A nanobody against Immunity protein 8

The binder covers a surface made of two stretches of Immunity protein 8, from an Actinomycetes polymorphic toxin system. One is a proline-rich run of helix and loop, and the other mixes acidic and hydrophobic side chains. Structures and outcomes here are all computed, with each effect judged from a modelled interface and nothing measured in a lab.

Target sequence, possibly one domain of the protein: MINGGRAALKSLDLDPDPSTLPGDPSEFALIARMIVGPPDSPGEESFDVTVCSPEWLAKTCREVGGIYNARHHVVVRVEDFDVRKLRAWLAARVNEVEADTWSEIGERLGRVGYWEFEDYRT

Starting nanobody: DVQLQASGGGSVQAGGSLRLSCVASQNINSFFFMGWYRQVPGSQRERVALITSGGASYAGSVEGRFTISRDNAKNSIYLQMNNLKPEDSAVYYCRAVDLGNYWGQGTQVTVSS

Backbone model:
């Protein structure tokens, strides 16, 4: 189905629930699952973003030998963690994607997500 | 609607101790985490300590001197501040986070040399 135009964020789900994260609260990472679709119809596509603290990223990088590919990561300081703010920020990134076909929109979202700070392969 | 009431601030001499309290209007198990921050006029708020049911973390400048704790039955967290220094003088704020982000009013701590 060709449904060009602008992508819209329909929902955002966090996994795991942040209330169940064990260990050091300054070292967190969770998956934010975005459901995306045309503005005027239900969303059908899912895009995952890792939302993590700088401390988590540093620890992860060290554990894997000093080089870590953080493609599709969004880094949030613990001081600034706010799910409503995160949702608004992600929605804006999704809304920046326009193309002639939905297939093109999907490809750009898969490469671009929260990416404006990152430009890496999956 | 979440309300946080911070208390326990005051004036002490360097080397002294204070204990801050923060009472939440709801069960604190519902939050992702809670914590204490402090702010000196003209500066950004800085993290002092964070706590979840699984653990705590501290800013380097206070580690070994400050202890954060929680009491689920009283819907409260505390900050025990020992060996206080003039550099610890600030307004201290309690914070709680779930899908929202909530702050208490703050309590003044003043440490005299």
């Amino acid at each position: 189905m060709i449904n060009g135009g602008r992508a819209a964020l329909k929902s955002l789900d966090l996994d795991p629930d942040p209330s169940t994260l064990p260990g050091d609260p300054s070292e967190f990472a969770l998956i934010a699952r975005m459901i995306v679709g045309p503005p005027d119809s239900p969303g059908e596509e899912s895009f995952d973003v890792t939302v993590c603290s700088p401390e988590w990223l540093a620890k992860t990088c060290r554990e894997v030998g000093g080089i870590y590919n953080a493609r599709h990561h969004v880094v949030v300081r613990v001081e600034d963690f706010d799910v409503r703010k995160l949702r608004a920020w992600l929605a804006a990134r999704v809304n920046e994607v326009e193309a002639d076909t939905w297939s093109e929109i999907g490809e750009r979202l898969g490469r671009v997500g929260y990416w404006e700070f990152e430009d890496y392969r999956t | 609607d979440v309300q946080l009431q911070a208390s326990g601030g005051g004036s002490v001499q360097a080397g002294g101790s204070l204990r801050l309290s923060c009472v939440a209007s709801q069960n604190i198990n519902s939050f992702f985490f809670m914590g204490w921050y402090r702010q000196v006029p003209g500066s950004q708020r800085e993290r002092v300590a964070l706590i979840t049911s699984g653990g705590a973390s501290y800013a380097g400048s206070v580690e070994g001197r400050f202890t954060i704790s929680r009491d689920n039955a009283k819907n409260s967290i505390y900050l025990q501040m020992n060996n206080l220094k003039p550099e610890d003088s600030a307004v201290y704020y309690c914070r709680a986070v779930d899908l929202g982000n909530y702050w208490g009013q703050g309590t003044q701590v003043t440490v005299s040399s």

Numbering is sequential along each chain rather than by an antibody scheme. At the start, the nanobody's CDR2 faces target D24 to S26, CDR3 faces target V78 to V83, and CDR1 reaches both stretches. Framework R47 forms salt bridges with target E55 and E79. Each variant is made from the best design so far and compared with it, and all replacements are in the nanobody.

What does L50K/G54L do in CDR2, where L50 rests against target P25 and S26 and G54 grazes target G23? Predicted binding is weaker, and the variant has no reliable placement on the target. A charge beside the proline ring or added bulk at 54 could be responsible.

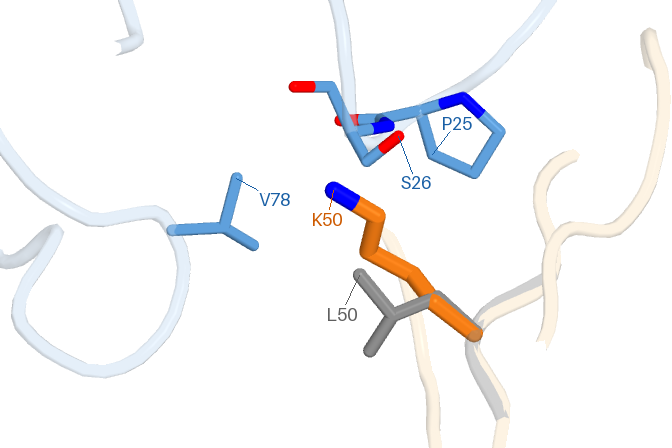
L50K laid onto the earlier pose near target P25, S26 and V78, with the old side chain gray, the new one orange and target residues blue. These views use one predicted model apiece and draw its polar contacts as dashes; the text goes by what most predictions agree on, which may be fewer bonds.

How does V97F/Y102D fare in CDR3, where V97 leans on target F81 and Y102 brushes target R84? It underperforms in silico, with no trustworthy pose. Phenylalanine may crowd target F81, or aspartate may suit this acidic neighborhood poorly.

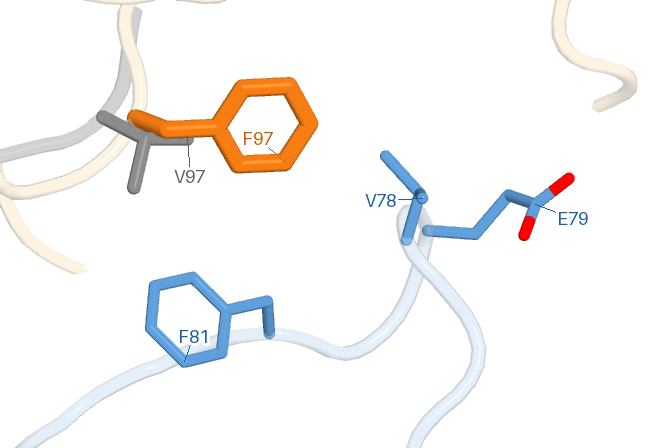
V97F laid onto the earlier pose near target V78, E79 and F81.

What about S57G, at a CDR2 serine that hydrogen bonds to target D24? Predicted binding is stronger, and S57G is carried forward. Glycine only skims target D24 and P25, but nanobody S53 and G54 gain hydrogen bonds to the backbone of target S19 and G23. A more flexible loop probably settles closer, repaying the lost bond.

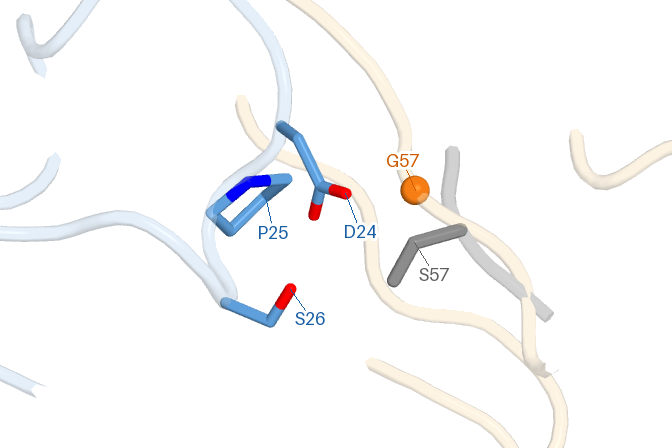
S57G with target D24, P25 and S26.

What follows from S53K/V97T, when S53 bonds to the backbone of target S19 and V97 lies against target F81? The variant outperforms in silico, so both replacements stay. K53 lies along target S19 and bonds to it, including backbone to backbone. T97 keeps valine's shape but adds a hydroxyl, and bonds to the backbone of target F81. Nanobody A56 and L99 also gain backbone bonds to target G23 and V83. Either replacement could supply the benefit.

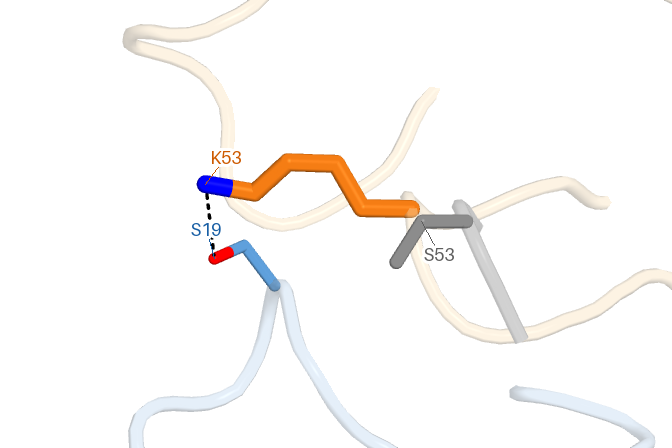
S53K with target S19.

Does L99Y matter, given that L99 in CDR3 touches target V83 and makes backbone bonds with it and target R84? Predicted binding is about the same, and the replacement is not kept. Tyrosine retains the contact with target V83 and the bond to R84 but loses the bond to V83, so the ring seems to offer no net gain.

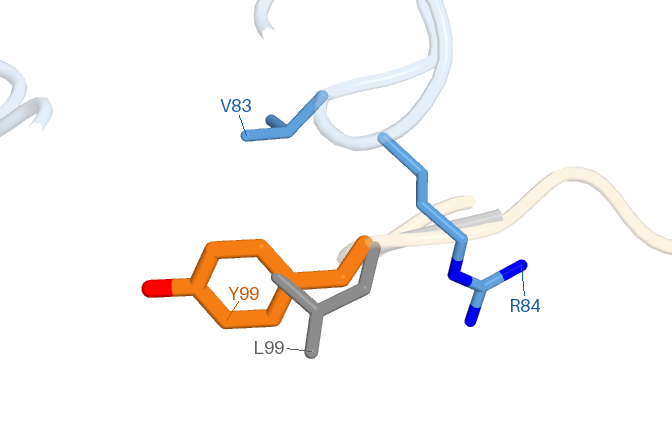
L99Y with target V83 and R84.

And D98G/L99Y, which changes that same leucine along with D98, a residue only just reaching target V83? This pair outperforms in silico and is adopted. G98 makes backbone bonds with target F81 and V83, and Y99 rests on V83, although some contacts with target G23 and V78 disappear. Since L99Y alone was neutral, D98G probably drives the gain, perhaps with tyrosine's help. Glycine may let the backbones approach while removing a negative charge near an acidic stretch.

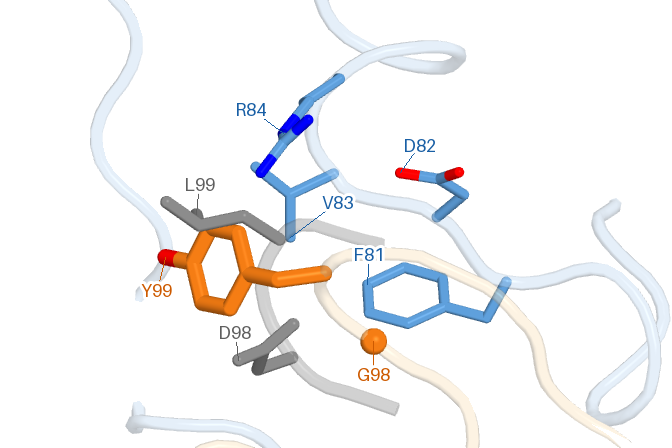
D98G and L99Y with target F81, D82, V83 and R84.

What is the effect of A56G/G100P, with A56 in CDR2 lightly touching target G23 to P25 and G100 in CDR3 grazing target D82? Predicted binding weakens. G56 gains a backbone bond with target G23 and P100 still grazes D82, so the contacts do not explain the decline. Proline may restrict the shape of CDR3.

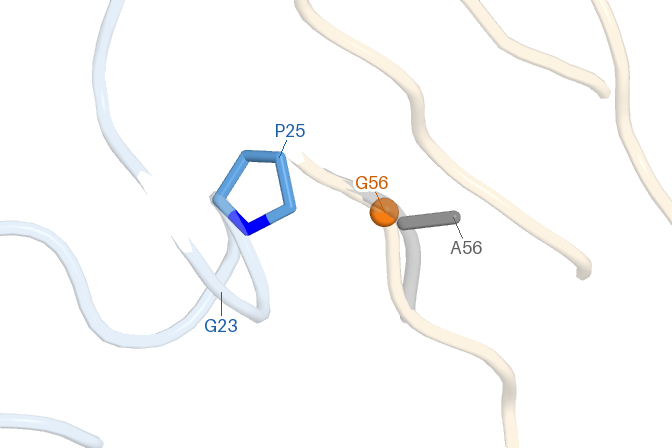
A56G with target G23 and P25.

How does L50W/Y99F compare, when L50 now nestles against target P25, S26 and V78, and Y99 against target V83? Predicted binding is far weaker, and no dependable pose emerges. Tryptophan may be too large for leucine's space, though the loss of tyrosine's hydroxyl is not tested separately.

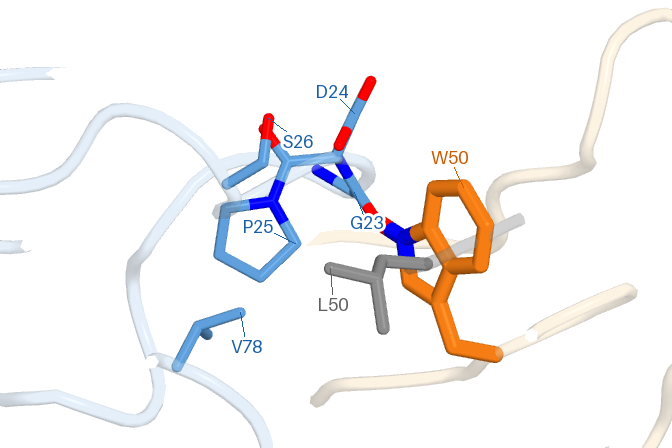
L50W with target G23, D24, P25, S26 and V78.

What happens with G54A/G98P, where G54 skims target S19 to G23 and G98 bonds to the backbone of target F81 and V83? The variant underperforms badly in silico, leaving its position on the target uncertain. Proline lacks the amide hydrogen that a backbone donates to such bonds, which makes it a plausible cause, but alanine may contribute.

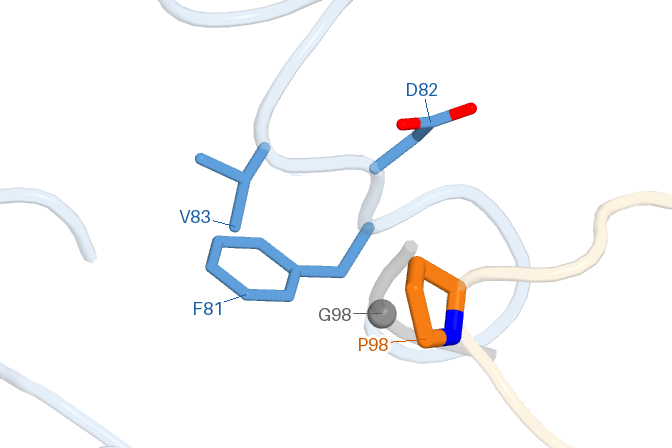
G98P laid onto the earlier pose near target F81, D82 and V83.

Where does F31L/L50S lead, with F31 in CDR1 brushing target S19 and L50 set against target P25, S26 and V78? Predicted binding falls steeply, and the complex cannot be modelled with confidence. Serine may leave a hydrophobic space unfilled, or F31 may help shape CDR1.

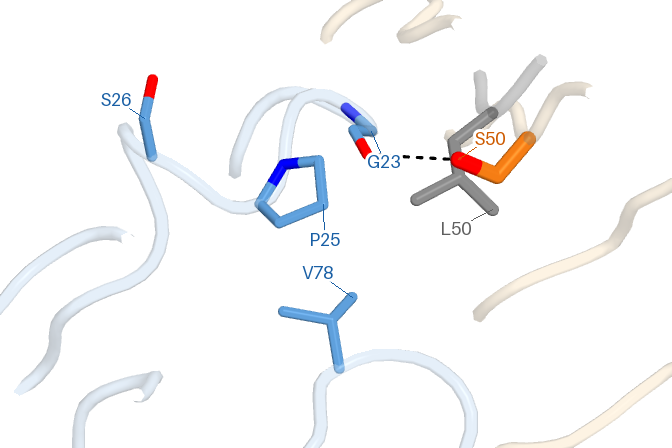
L50S with target G23, P25, S26 and V78.

What of G55L/A56L, at two CDR2 residues making faint contact within target L21 to P25? Predicted binding is much weaker, again without a credible pose. Two leucines may crowd or reshape a turn that runs close to the target's loop.

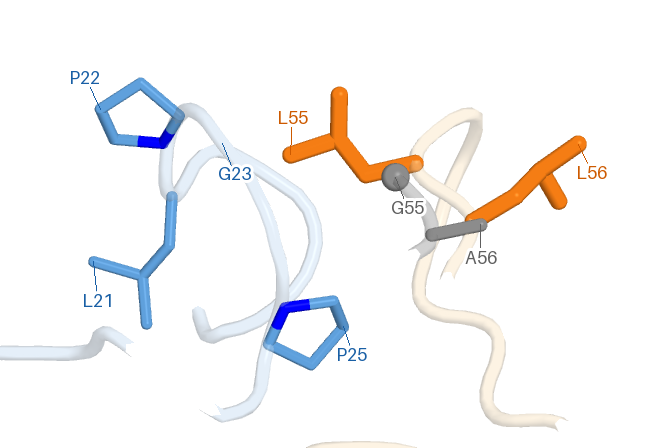
G55L and A56L with target L21, P22, G23 and P25.

How does F33W/T52S turn out? F33 in CDR1 sits among target P25, F28, V78 and F81, while T52 in CDR2 touches target S19 and P25 and bonds to the backbone of L21. The variant outperforms in silico and becomes the best design so far. W33 keeps phenylalanine's partners and adds target P18, whereas S52 makes only light contact. Nanobody R47 and R95 regain contacts with target V78, and G54 bonds to target G23. The larger ring may fill the hydrophobic hollow better, with serine possibly making room.

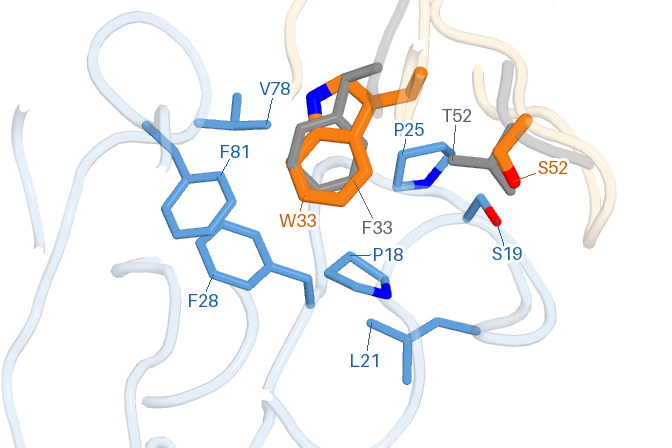
F33W and T52S with target P18, S19, L21, P25, F28, V78 and F81.

What does L50Y do on its own, at the leucine contacting target P25, S26 and V78? Predicted binding drops sharply, and no convincing pose remains. Here position 50 alone is responsible, suggesting that a long, rigid ring fits poorly where the branched leucine sits.

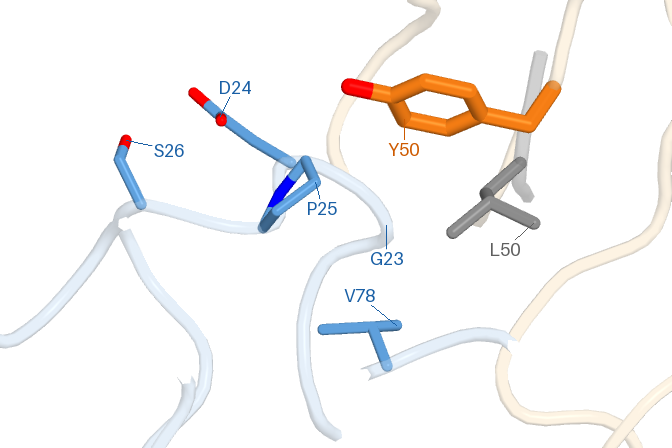
L50Y with target G23, D24, P25, S26 and V78.

Does I51R/G54S alter things in CDR2, where I51 grazes target P25 and G54 makes backbone bonds with target S19 and G23? It performs about equally in silico and is set aside. R51 stays peripheral, while S54 touches target T20 and bonds to its backbone in place of glycine's bonds. Gains and losses elsewhere appear to balance, so position 54 can accept a small polar side chain in this setting.

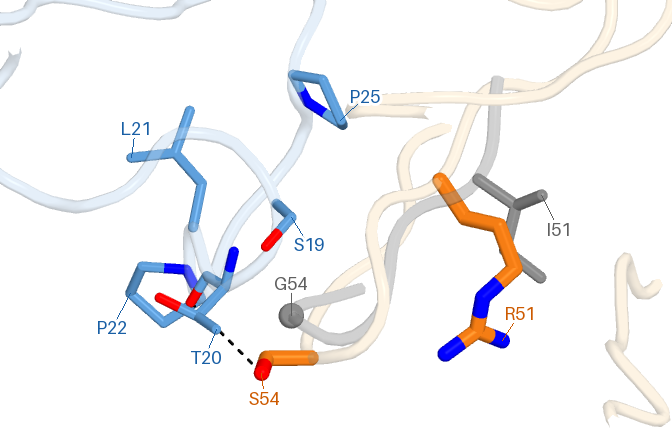
I51R and G54S with target S19, T20, L21, P22 and P25.

And I51R/N101S, pairing that same isoleucine near target P25 with N101 in CDR3, which touches target D82 and bonds to the backbone of target E79? Predicted binding is essentially unchanged, and neither is retained. R51 again hardly meets the target. S101 keeps the D82 contact without the E79 bond, which therefore seems dispensable, and nanobody S52 gains contact with target S19.

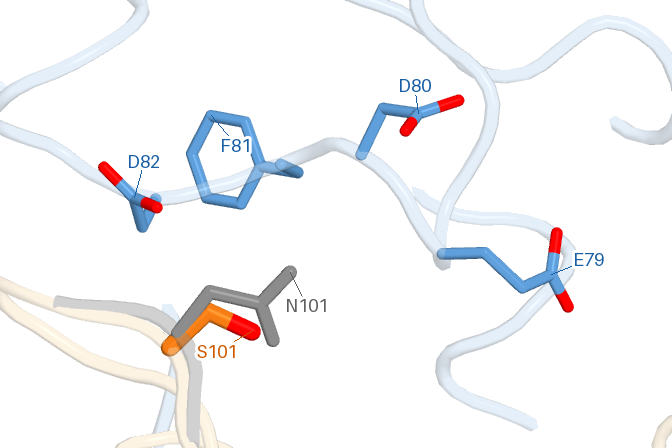
N101S with target E79, D80, F81 and D82.

What comes of G55T/G100S, with G55 skimming target L21, G23 and P25, and G100 skimming target D82 and R84? The variant underperforms in silico. T55 meets target G23 and S100 bonds to target R84, but nanobody F32, W33 and K53 lose contacts with target L14, P18 and S19 respectively. The added side chains may shift the loops, costing more than they bring.

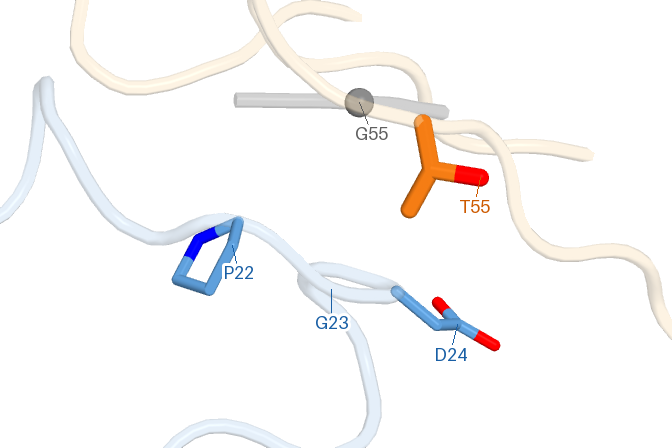
G55T with target P22, G23 and D24.

How about L50F/G100F, at the leucine against target P25, S26 and V78 and the glycine near target D82 and R84? Predicted binding is far weaker, with no reliable arrangement of the two chains. This agrees with the other rings tried at 50, although bulk at 100 could also interfere.

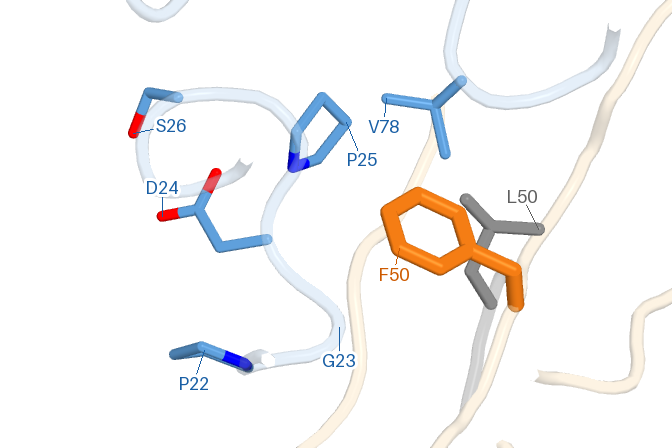
L50F with target P22, G23, D24, P25, S26 and V78.

What does W33F/Y99L change, when W33 contacts target P18, P25, F28, V78 and F81, and Y99 touches target V83 and bonds to the backbone of R84? It underperforms in silico. F33 reaches the same residues as tryptophan, though perhaps less snugly. L99 only brushes target D82, and nanobody R95 and T97 lose bonds to the backbone of target V78 and F81. A looser CDR3 may explain the decline as readily as the smaller ring.

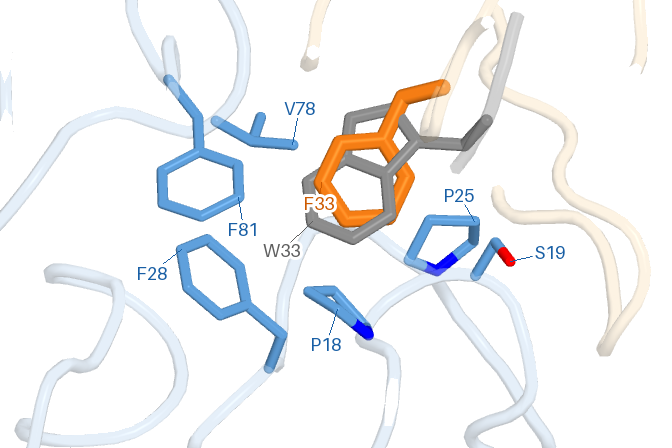
W33F with target P18, S19, P25, F28, V78 and F81.

What results from W33I/A56R, changing that same tryptophan in its hollow and the alanine lightly touching target G23 to P25? Predicted binding is weaker. I33 retains only target P25, and R56 makes no salt bridge with nearby target D24. Isoleucine probably underfills the hollow, though arginine may share responsibility.

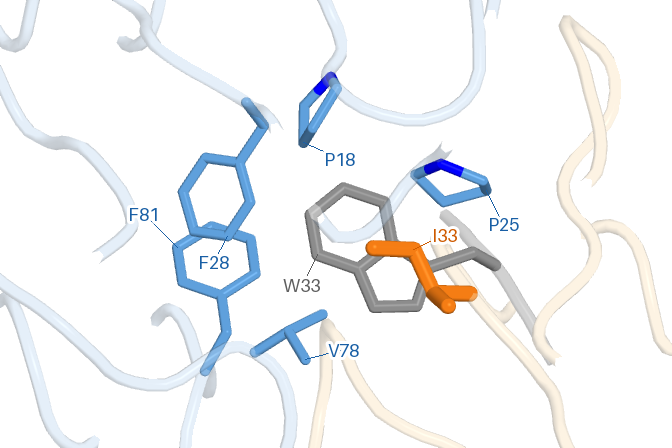
W33I with target P18, P25, F28, V78 and F81.

The best design overall carries F33W/T52S/S53K/S57G/V97T/D98G/L99Y. It far outperforms the starting nanobody in silico, and its interface is confidently modelled.

Its sequence: DVQLQASGGGSVQAGGSLRLSCVASQNINSFFWMGWYRQVPGSQRERVALISKGGAGYAGSVEGRFTISRDNAKNSIYLQMNNLKPEDSAVYYCRATGYGNYWGQGTQVTVSS

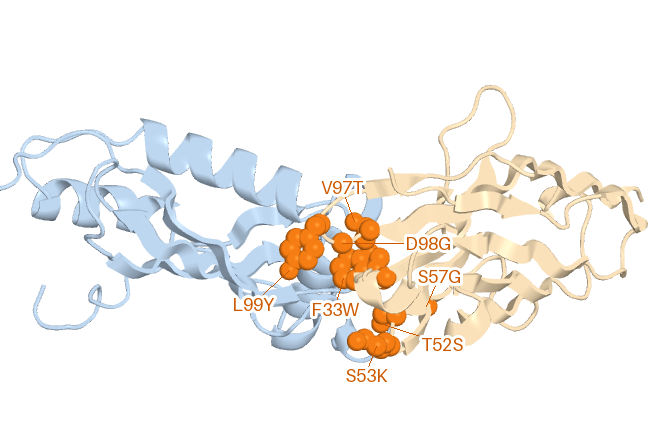
The final complex, with the target pale blue, the nanobody pale orange and side chains that differ from the start as orange spheres.

For this target, the predictions favor a large aromatic side chain at nanobody position 33, filling the hollow of target P18, P25, F28, V78 and F81, with leucine at 50 against target P25, S26 and V78. They also favor close contact with the target's backbone: K53 and G54 along target S19 and G23, helped by glycine at 57, and T97, G98 and Y99 along target F81 to R84. Nanobody F32 covers target L14, P18, F81 and V83, while Y37, R47 and R95 surround target E79 and R47 also pairs with target E55. Those four positions were never varied, so their importance is inferred from contacts alone.

Nanobody positions 51 and 101 appear tolerant. The clearest thing to avoid is a ring in place of L50, and lysine and serine there also accompany weaker predicted binding. On evidence from paired replacements, the predictions likewise disfavor bulk at 55, 56, 97 and 100, proline at 98 or 100, and a smaller side chain at 33.